Researcher: The target is a nuclease from Saccharibacter floricola: MQNKPHPLTIIARKYNITMTPHELETILTEIGLSNSALARHVNRSEGNVRQWRKGVSKIPDDVAEWLREYHYFFQKNPPPQRKG

The starting antibody Fv, with heavy (HC) and light (LC) chains each numbered sequentially, is: VH: DVQLQESGPSLVKPSQTLSLTCSVTGDSVTSNDWSWIRKFPGNRLEYMGFVDDDGEKEYNPSLKSRISITRDTSKNQYYLDLNSVTTEDTATYYCANLKHDYWGQGTLVTVSA VL: DIVLTQSPATLSVTPGNSVSLSCRASQSVDSNLHWYQQKSHESPRLLIKYASELLSGIPSRFSGSGSGTDFTLSINSVETEDFGMYFCQQPYDDIHTFGGGTKLEIK

Computed backbone of the complex, before any changes:
């Protein structure tokens, strides 16, 4: 396990980069994570997740950091594919 | 550009249903999230809930099943129904879109025997 | 519910002087804290969103600061048009809440 955070986490911390609704949507779509699944992972309501995606409120910093790390891991470790 | 206007009764008796209409001009009721907010005597504001562009609704749990927010796309209106009112529901009611800071003028509803 | 406590309840100021209004949240809301102004017989008007983002068209004498639980709205060199009620609001929780308000009045 690396001792250093993901490069995007470092940049977000240094420049105080809030996750936008567009970035959130991109991540959720690429990972295939539903509103209900995200809500369960972070112990929030589906209503909160919908509000974040619509820009009614900003996604919490800790949830955003977790999503960026999870997305990076997912991209580096894609699911195994059956050969066709 | 975008204007919101509340309409409905100014006096409602206890145990009745409070029904208000918000008329939207300058935007479609199906292209935004539309909220109801109320201001009690003494200046306390309460967020009541909304209906979104997909027709999904979210309500303040303190209002539980008493509240219903609906819309009518043909009239470009959305509605508040608050069942079983008491004198504690006396307030000025606003329709609003909080994301874009659109507000109606507010309408005072008094609940009294 | 997240409780927002505004202080002071009333703030008397002579035009030209500067003031600060406080909003304290019962738990962290990160930067999800907005400031509204409401003058008599008018609807609320958003001044600052996300703690410090001044809306277009709002005078630069208004500013906001804070994160987590402690937030401040500052008005540098208060003008006569600034008197009225000020509310903070949090959209952090799915149950949005407002503070009790601060009345800014002429001294």
């Amino acid at each position: 396990m690396q001792n250093k955070p993901h490069p995007l986490t470092i940049i977000a911390r240094k420049y105080n980069i809030t996750m936008t609704p567009h970035e959130l949507e991109t991540i959720l779509t690429e990972i295939g994570l539903s509103n209900s699944a995200l809500a369960r992972h972070v112990n929030r309501s589906e209503g909160n997740v919908r509000q974040w995606r619509k820009g009614v409120s900003k996604i919490p910093d800790d949830v955003a950091e977790w999503l960026r790390e999870y997305h990076y891991f997912f991209q580096k470790n894609p699911p195994p594919q059956r050969k066709g | 550009d975008v204007q919101l206007q509340e309409s409905g009764p100014s006096l409602v008796k206890p145990s009745q249903t409070l029904s208000l209409t918000c008329s939207v001009t300058g935007d479609s009721v199906t292209s935004n999230d539309w909220s109801w907010i109320r201001k009690f005597p003494g200046n306390r504001l309460e967020y009541m809930g909304f209906v979104d562009d997909d027709g999904e609704k979210e309500y303040n749990p303190s209002l539980k099943s008493r509240i219903s927010i609906t819309r009518d796309t043909s009239k470009n209106q959305y509605y508040l129904d608050l069942n079983s009112v008491t004198t504690e529901d006396t307030a000025t009611y606003y329709c609003a879109n909080l994301k874009h800071d659109y507000w109606g003028q507010g309408t005072l509803v008094t609940v009294s025997a | 519910d997240i409780v927002l406590t505004q202080s002071p309840a009333t703030l008397s100021v002579t035009p030209g002087n500067s003031v600060s209004l406080s909003c304290r949240a019962s738990q962290s809301v990160d930067s999800n804290l907005h400031w509204y102004q409401q003058k008599s017989h008018e609807s609320p008007r958003l001044l600052i969103k996300y703690a410090s983002e001044l809306l277009s068209g709002i005078p630069s004498r208004f500013s906001g600061s804070g994160s987590g639980t402690d937030f401040t709205l500052s008005i540098n060199s208060v003008e006569t048009e600034d008197f009225g009620m000020y509310f903070c609001q949090q959209p952090y929780d799915d149950i949005h809440t407002f503070g009790g308000g601060t009345k800014l009045e002429i001294k």

Modeller: Every structure and binding outcome here is predicted, and nothing is measured.

Researcher: LC Y50 hydrogen-bonds to the backbone of target G55 and lies against S57 and K58, while LC D94 hydrogen-bonds to target S45 and touches N48. How does LC Y50->H/D94->E rank against the starting design?

Modeller: Below it in predicted binding, so the start remains the parent sequence. The mutant has no reliable pose, and the two mutations' effects cannot be separated.

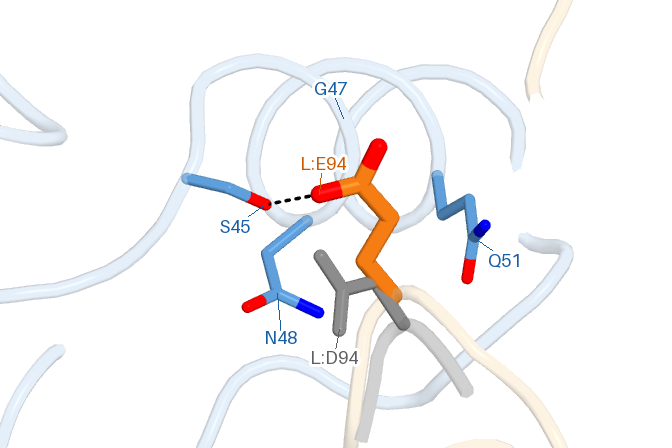
LC D94->E is shown near target S45, G47, N48 and Q51, with the old side chain gray, the new one orange and target residues blue. Each close-up shows one of several predicted models, with close polar atoms joined by dashes; the discussion ignores those that don't recur across predictions.

Researcher: LC H96, in CDR-L3, hydrogen-bonds to target Q51. Is LC H96->M tolerated?

Modeller: No, predicted affinity drops. The new contacts are uncertain, but methionine is probably a poor substitute for histidine as a polar partner.

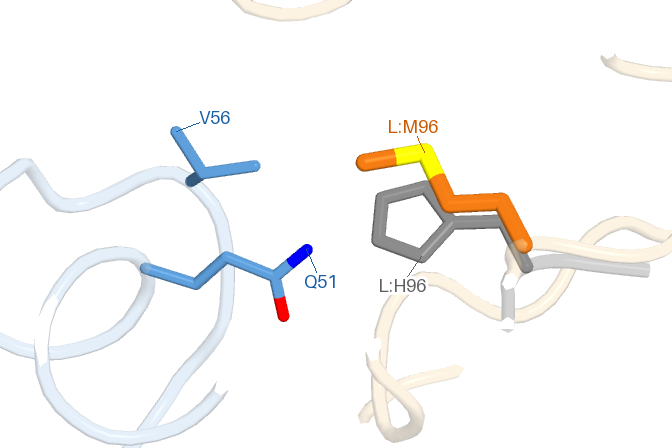
LC H96->M is shown with target Q51 and V56.

Researcher: HC D53, in CDR-H2, forms a salt bridge with target K54. Evaluate the effect of HC D53->G.

Modeller: Computed affinity is about the same, and the parent sequence stays. Glycine makes no lasting contact, but HC D33 and D52 also pair with that lysine in the parent sequence, which may make this bridge dispensable.

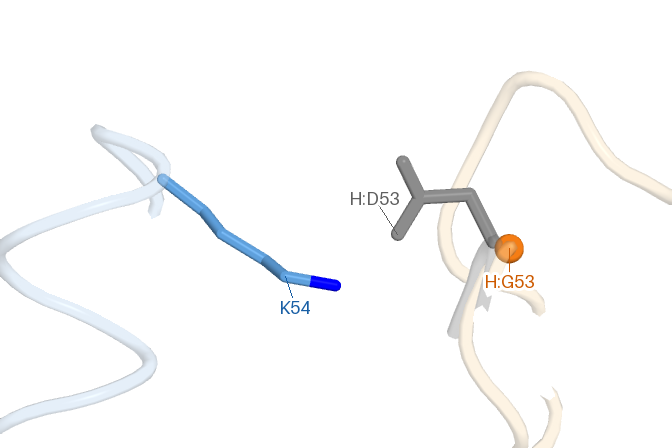
HC D53->G is shown with target K54.

Researcher: LC Y92 rests on target R44 and P60, hydrogen-bonding to R44 through its side chain and to R44 and N48 through its backbone. How does binding shift with LC Y92->F?

Modeller: It is not expected to shift, so tyrosine stays. Phenylalanine keeps the packing and the backbone bond to target N48 while losing the bonds to R44, suggesting that the ring matters more than the hydroxyl.

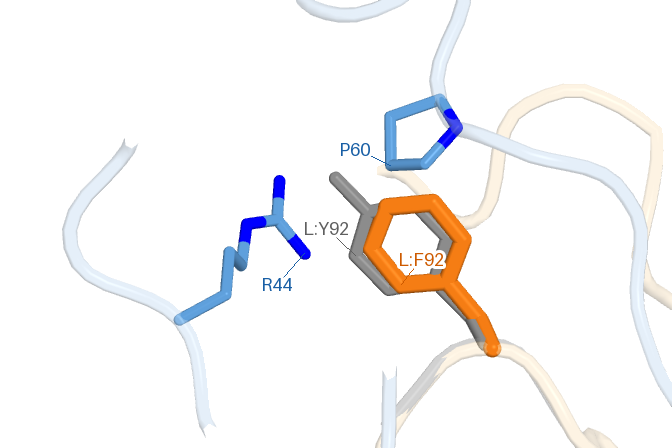
LC Y92->F is shown with target R44 and P60.

Researcher: LC D30, in CDR-L1, hydrogen-bonds to the backbone of target D61, close to that residue's own negative charge. Is binding lost with LC D30->H?

Modeller: Yes, predicted binding declines, and no dependable pose emerges. Removing a repulsion looks attractive, but the short aspartate's backbone bond may be worth more.

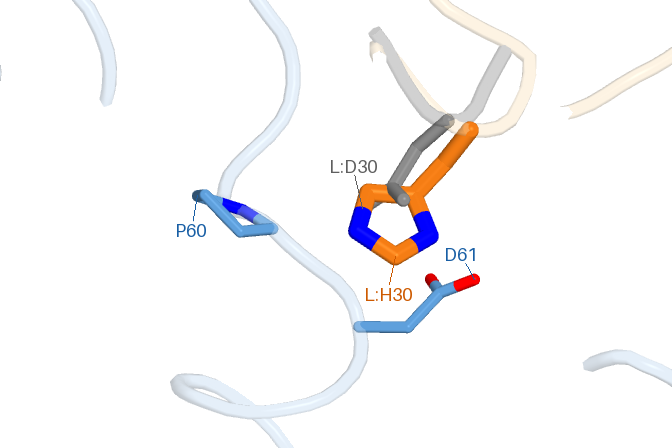
LC D30->H is overlaid on the earlier design's pose beside target P60 and D61.

Researcher: HC D54 only grazes target K54, and LC D93 only grazes target R44, N48 and Q51. Where does HC D54->Q/LC D93->H rank?

Modeller: Below the parent sequence in modelled binding, with no trustworthy pose. Both mutations remove negative charge near basic target residues, a plausible cost that cannot be assigned to either alone.

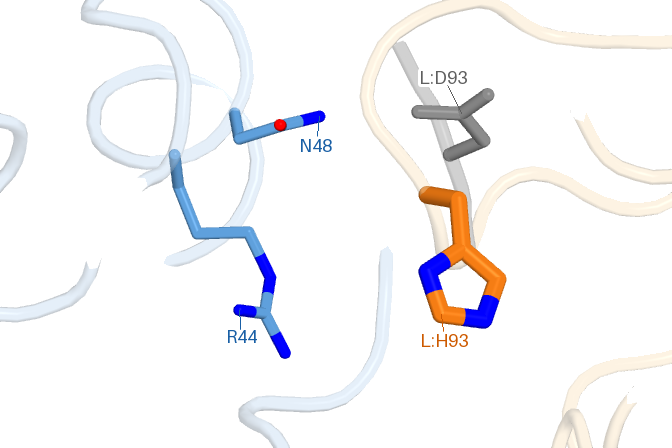
LC D93->H is shown with target R44 and N48.

Researcher: HC K99, in CDR-H3, hydrogen-bonds to the backbone of target K54, and LC D94 contacts target S45 and N48. Is HC K99->L/LC D94->T tolerated?

Modeller: Yes, and predicted affinity even improves, making this the parent sequence. HC L99 packs against target V56, and LC T94 against target G47, N48 and Q51. Elsewhere, HC E58 loses its salt bridge to target R50, and LC P91 and H96 lose their hydrogen bonds to target S57 and Q51, respectively. Added nonpolar contact and less positive charge near target K54 may outweigh those losses, though neither mutation earns the credit alone.

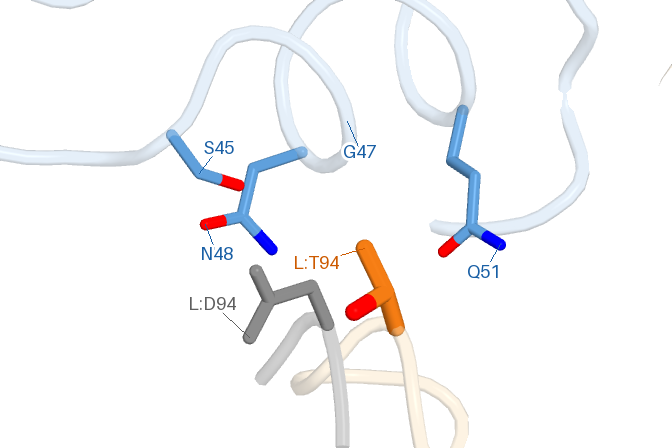
LC D94->T is shown with target S45, G47, N48 and Q51.

Researcher: LC Y50, in CDR-L2, still bonds to the backbone of target G55 and lies against S57 and K58. What does LC Y50->F do to affinity?

Modeller: Computed affinity increases, and the mutation joins the parent sequence. The ring still covers target S57 and K58 without the hydrogen bond. Perhaps that bond does not repay the cost of stripping water from the hydroxyl.

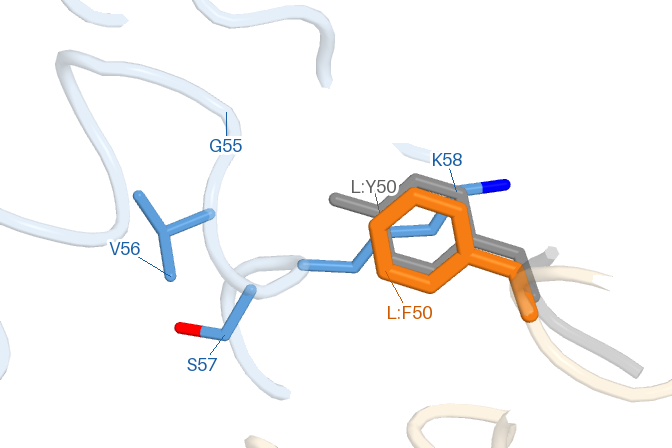
LC Y50->F is shown with target G55, V56, S57 and K58.

Researcher: LC N32 fits against target S57 and K58 and hydrogen-bonds to the K58 backbone, while LC T94 touches target G47, N48 and Q51. How does binding shift with LC N32->W/T94->H?

Modeller: Sharply downward in the prediction, with no reliable pose. Both side chains grow, so crowding is plausible at either site.

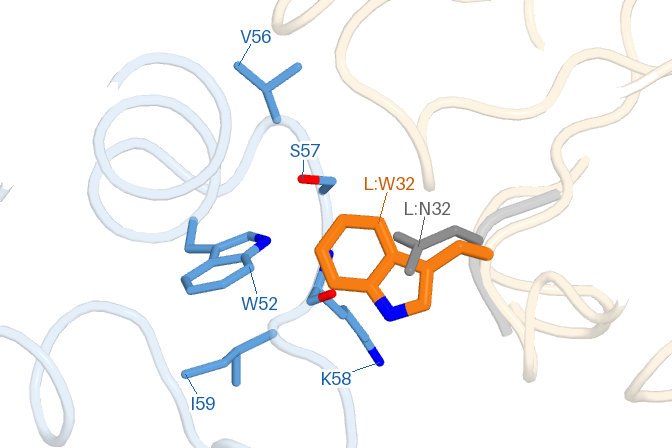
LC N32->W is overlaid on the earlier design's pose near target W52, V56, S57, K58 and I59.

Researcher: LC D93 now forms a salt bridge with target R44. Is binding lost with LC D93->L?

Modeller: Yes, predicted binding falls steeply. Leucine merely brushes target R44, N48 and Q51, and LC Y92 loses its backbone bond to R44, although HC E58 gains a hydrogen bond to target S45. The aspartate's charge probably helps hold CDR-L3 against the arginine.

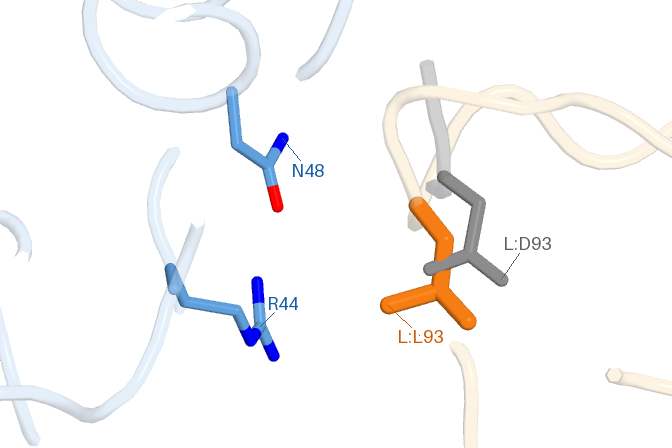
LC D93->L is shown with target R44 and N48.

Researcher: LC T94 sits against target G47, N48 and Q51. How does the LC T94->V mutant rank?

Modeller: Level with the parent sequence in predicted binding, so threonine stays. Valine has a similar branched shape and still meets target G47 and N48, suggesting that shape counts for more here than the hydroxyl.

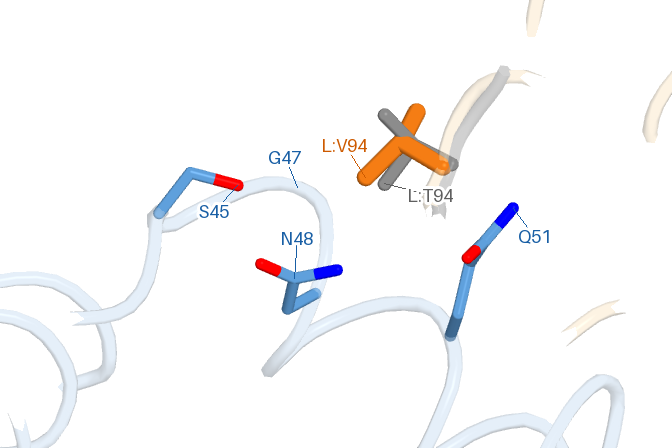
LC T94->V is shown with target S45, G47, N48 and Q51.

Researcher: LC N32, in CDR-L1, contacts target S57 and K58 and bonds to the latter's backbone. Is LC N32->Y tolerated?

Modeller: No, modelled affinity is far lower, and the pose is unresolved. A bulky ring here is damaging by itself, consistent with the tryptophan mutant. It probably cannot fit where the small amide reaches the target backbone.

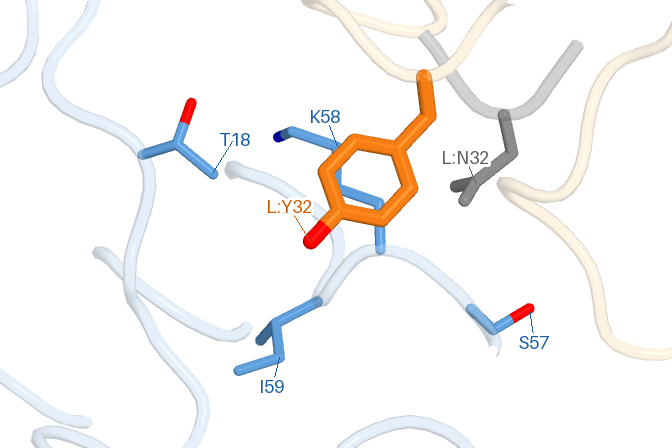
LC N32->Y is shown with target T18, S57, K58 and I59.

Researcher: LC H96 now makes only glancing contact with target Q51 and V56. Evaluate the effect of LC H96->Y.

Modeller: Predicted affinity decreases, even though tyrosine packs against target V56. The contacts do not explain the loss.

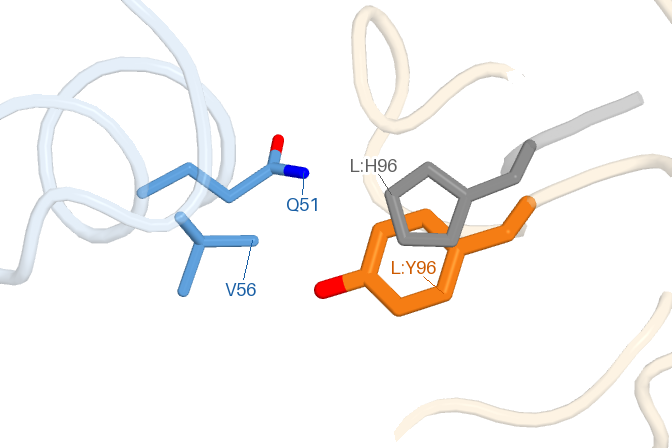
LC H96->Y is shown with target Q51 and V56.

Researcher: HC L99 touches target V56, and LC D30 sits near the like charge of target D61. Does binding shift with HC L99->N/LC D30->M?

Modeller: It is predicted to shift far downward, with no dependable pose. Asparagine may sacrifice the hydrophobic contact, and replacing LC D30 is already unfavorable with histidine, so either mutation could contribute.

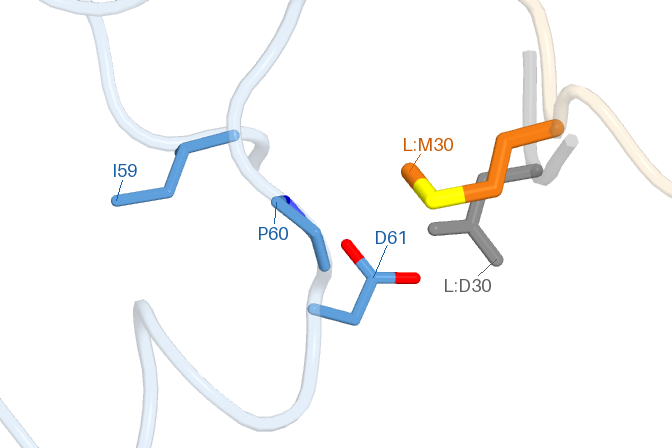
LC D30->M is shown with target I59, P60 and D61.

Researcher: Starting again from HC L99 against target V56, is binding lost with HC L99->Y?

Modeller: No, computed binding is preserved, and leucine stays. Tyrosine lies against target G55 and V56, so either an aliphatic or an aromatic group seems able to cover this patch.

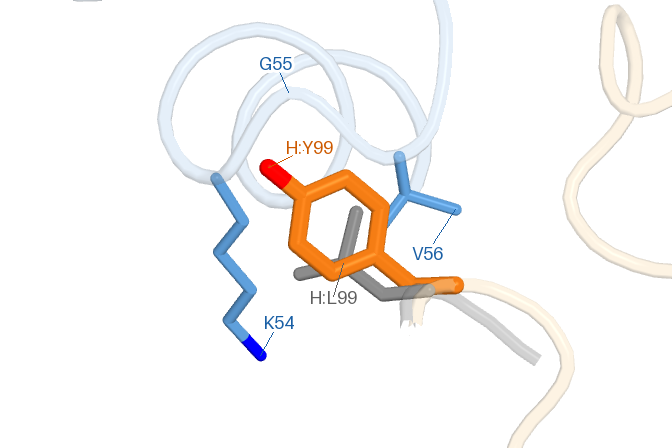
HC L99->Y is shown with target K54, G55 and V56.

Researcher: HC E56, in CDR-H2, scarcely reaches target R50. Where does HC E56->Y rank?

Modeller: Above the parent sequence in predicted binding, so it is carried forward. Tyrosine packs against target E46, G47 and R50 and hydrogen-bonds to the G47 backbone. HC D54 gains a salt bridge with target R50, and HC E58 gains hydrogen bonds to target S45 and the G47 backbone. LC Y92 loses its backbone bond to target R44, and LC T94 its packing against target Q51. The ring probably fills underused space and settles its loop against the target helix.

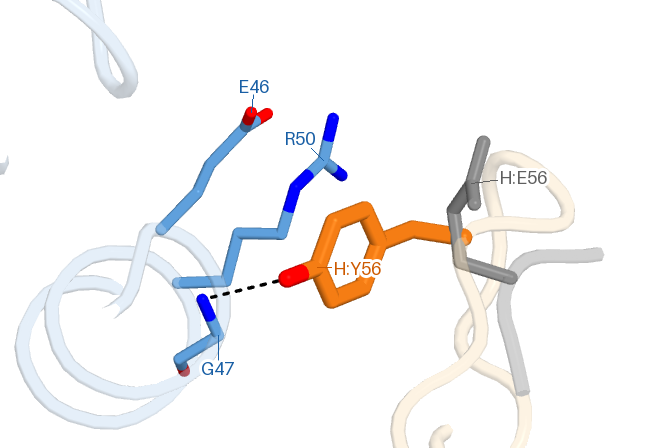
HC E56->Y is shown with target E46, G47 and R50.

Researcher: Which design is best overall?

Modeller: The one carrying HC E56->Y/K99->L and LC Y50->F/D94->T. It has a confidently modelled interface and is predicted to bind far better than the start.

Its sequence is: VH: DVQLQESGPSLVKPSQTLSLTCSVTGDSVTSNDWSWIRKFPGNRLEYMGFVDDDGYKEYNPSLKSRISITRDTSKNQYYLDLNSVTTEDTATYYCANLLHDYWGQGTLVTVSA VL: DIVLTQSPATLSVTPGNSVSLSCRASQSVDSNLHWYQQKSHESPRLLIKFASELLSGIPSRFSGSGSGTDFTLSINSVETEDFGMYFCQQPYDTIHTFGGGTKLEIK

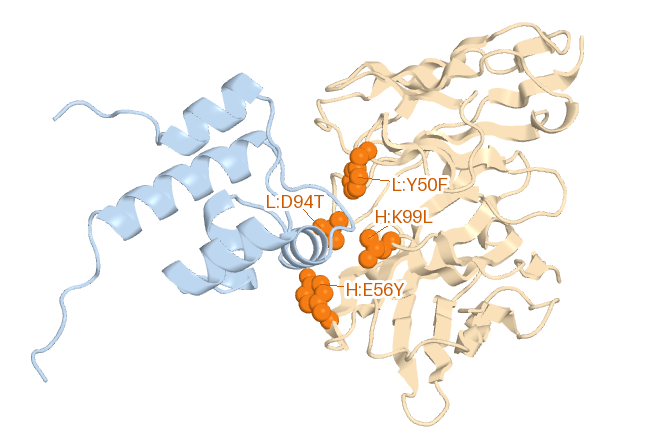
The final complex is shown with the target pale blue, the binder pale orange and side chains that differ from the start as orange spheres.

Researcher: What does this target want from a binder?

Modeller: The predictions favor acidic side chains facing its basic ones: HC D33 and D52 at target K54, HC D52 and D54 at target R50, and especially LC D93 near target R44. HC D53 appears dispensable.

They also favor well-fitted packing: tyrosine at HC 56 against target E46, G47 and R50, leucine or tyrosine at HC 99 over target V56, phenylalanine at LC 50 on target S57 and K58, an aromatic ring at LC 92 on target R44 and P60, and threonine or valine at LC 94 beside target G47 and N48.

Among polar positions, they favor keeping LC D30, N32 and H96. The single mutations most worth avoiding, by predicted binding, are a bulky ring at LC 32 and a hydrophobic residue such as leucine in place of the charge at LC 93.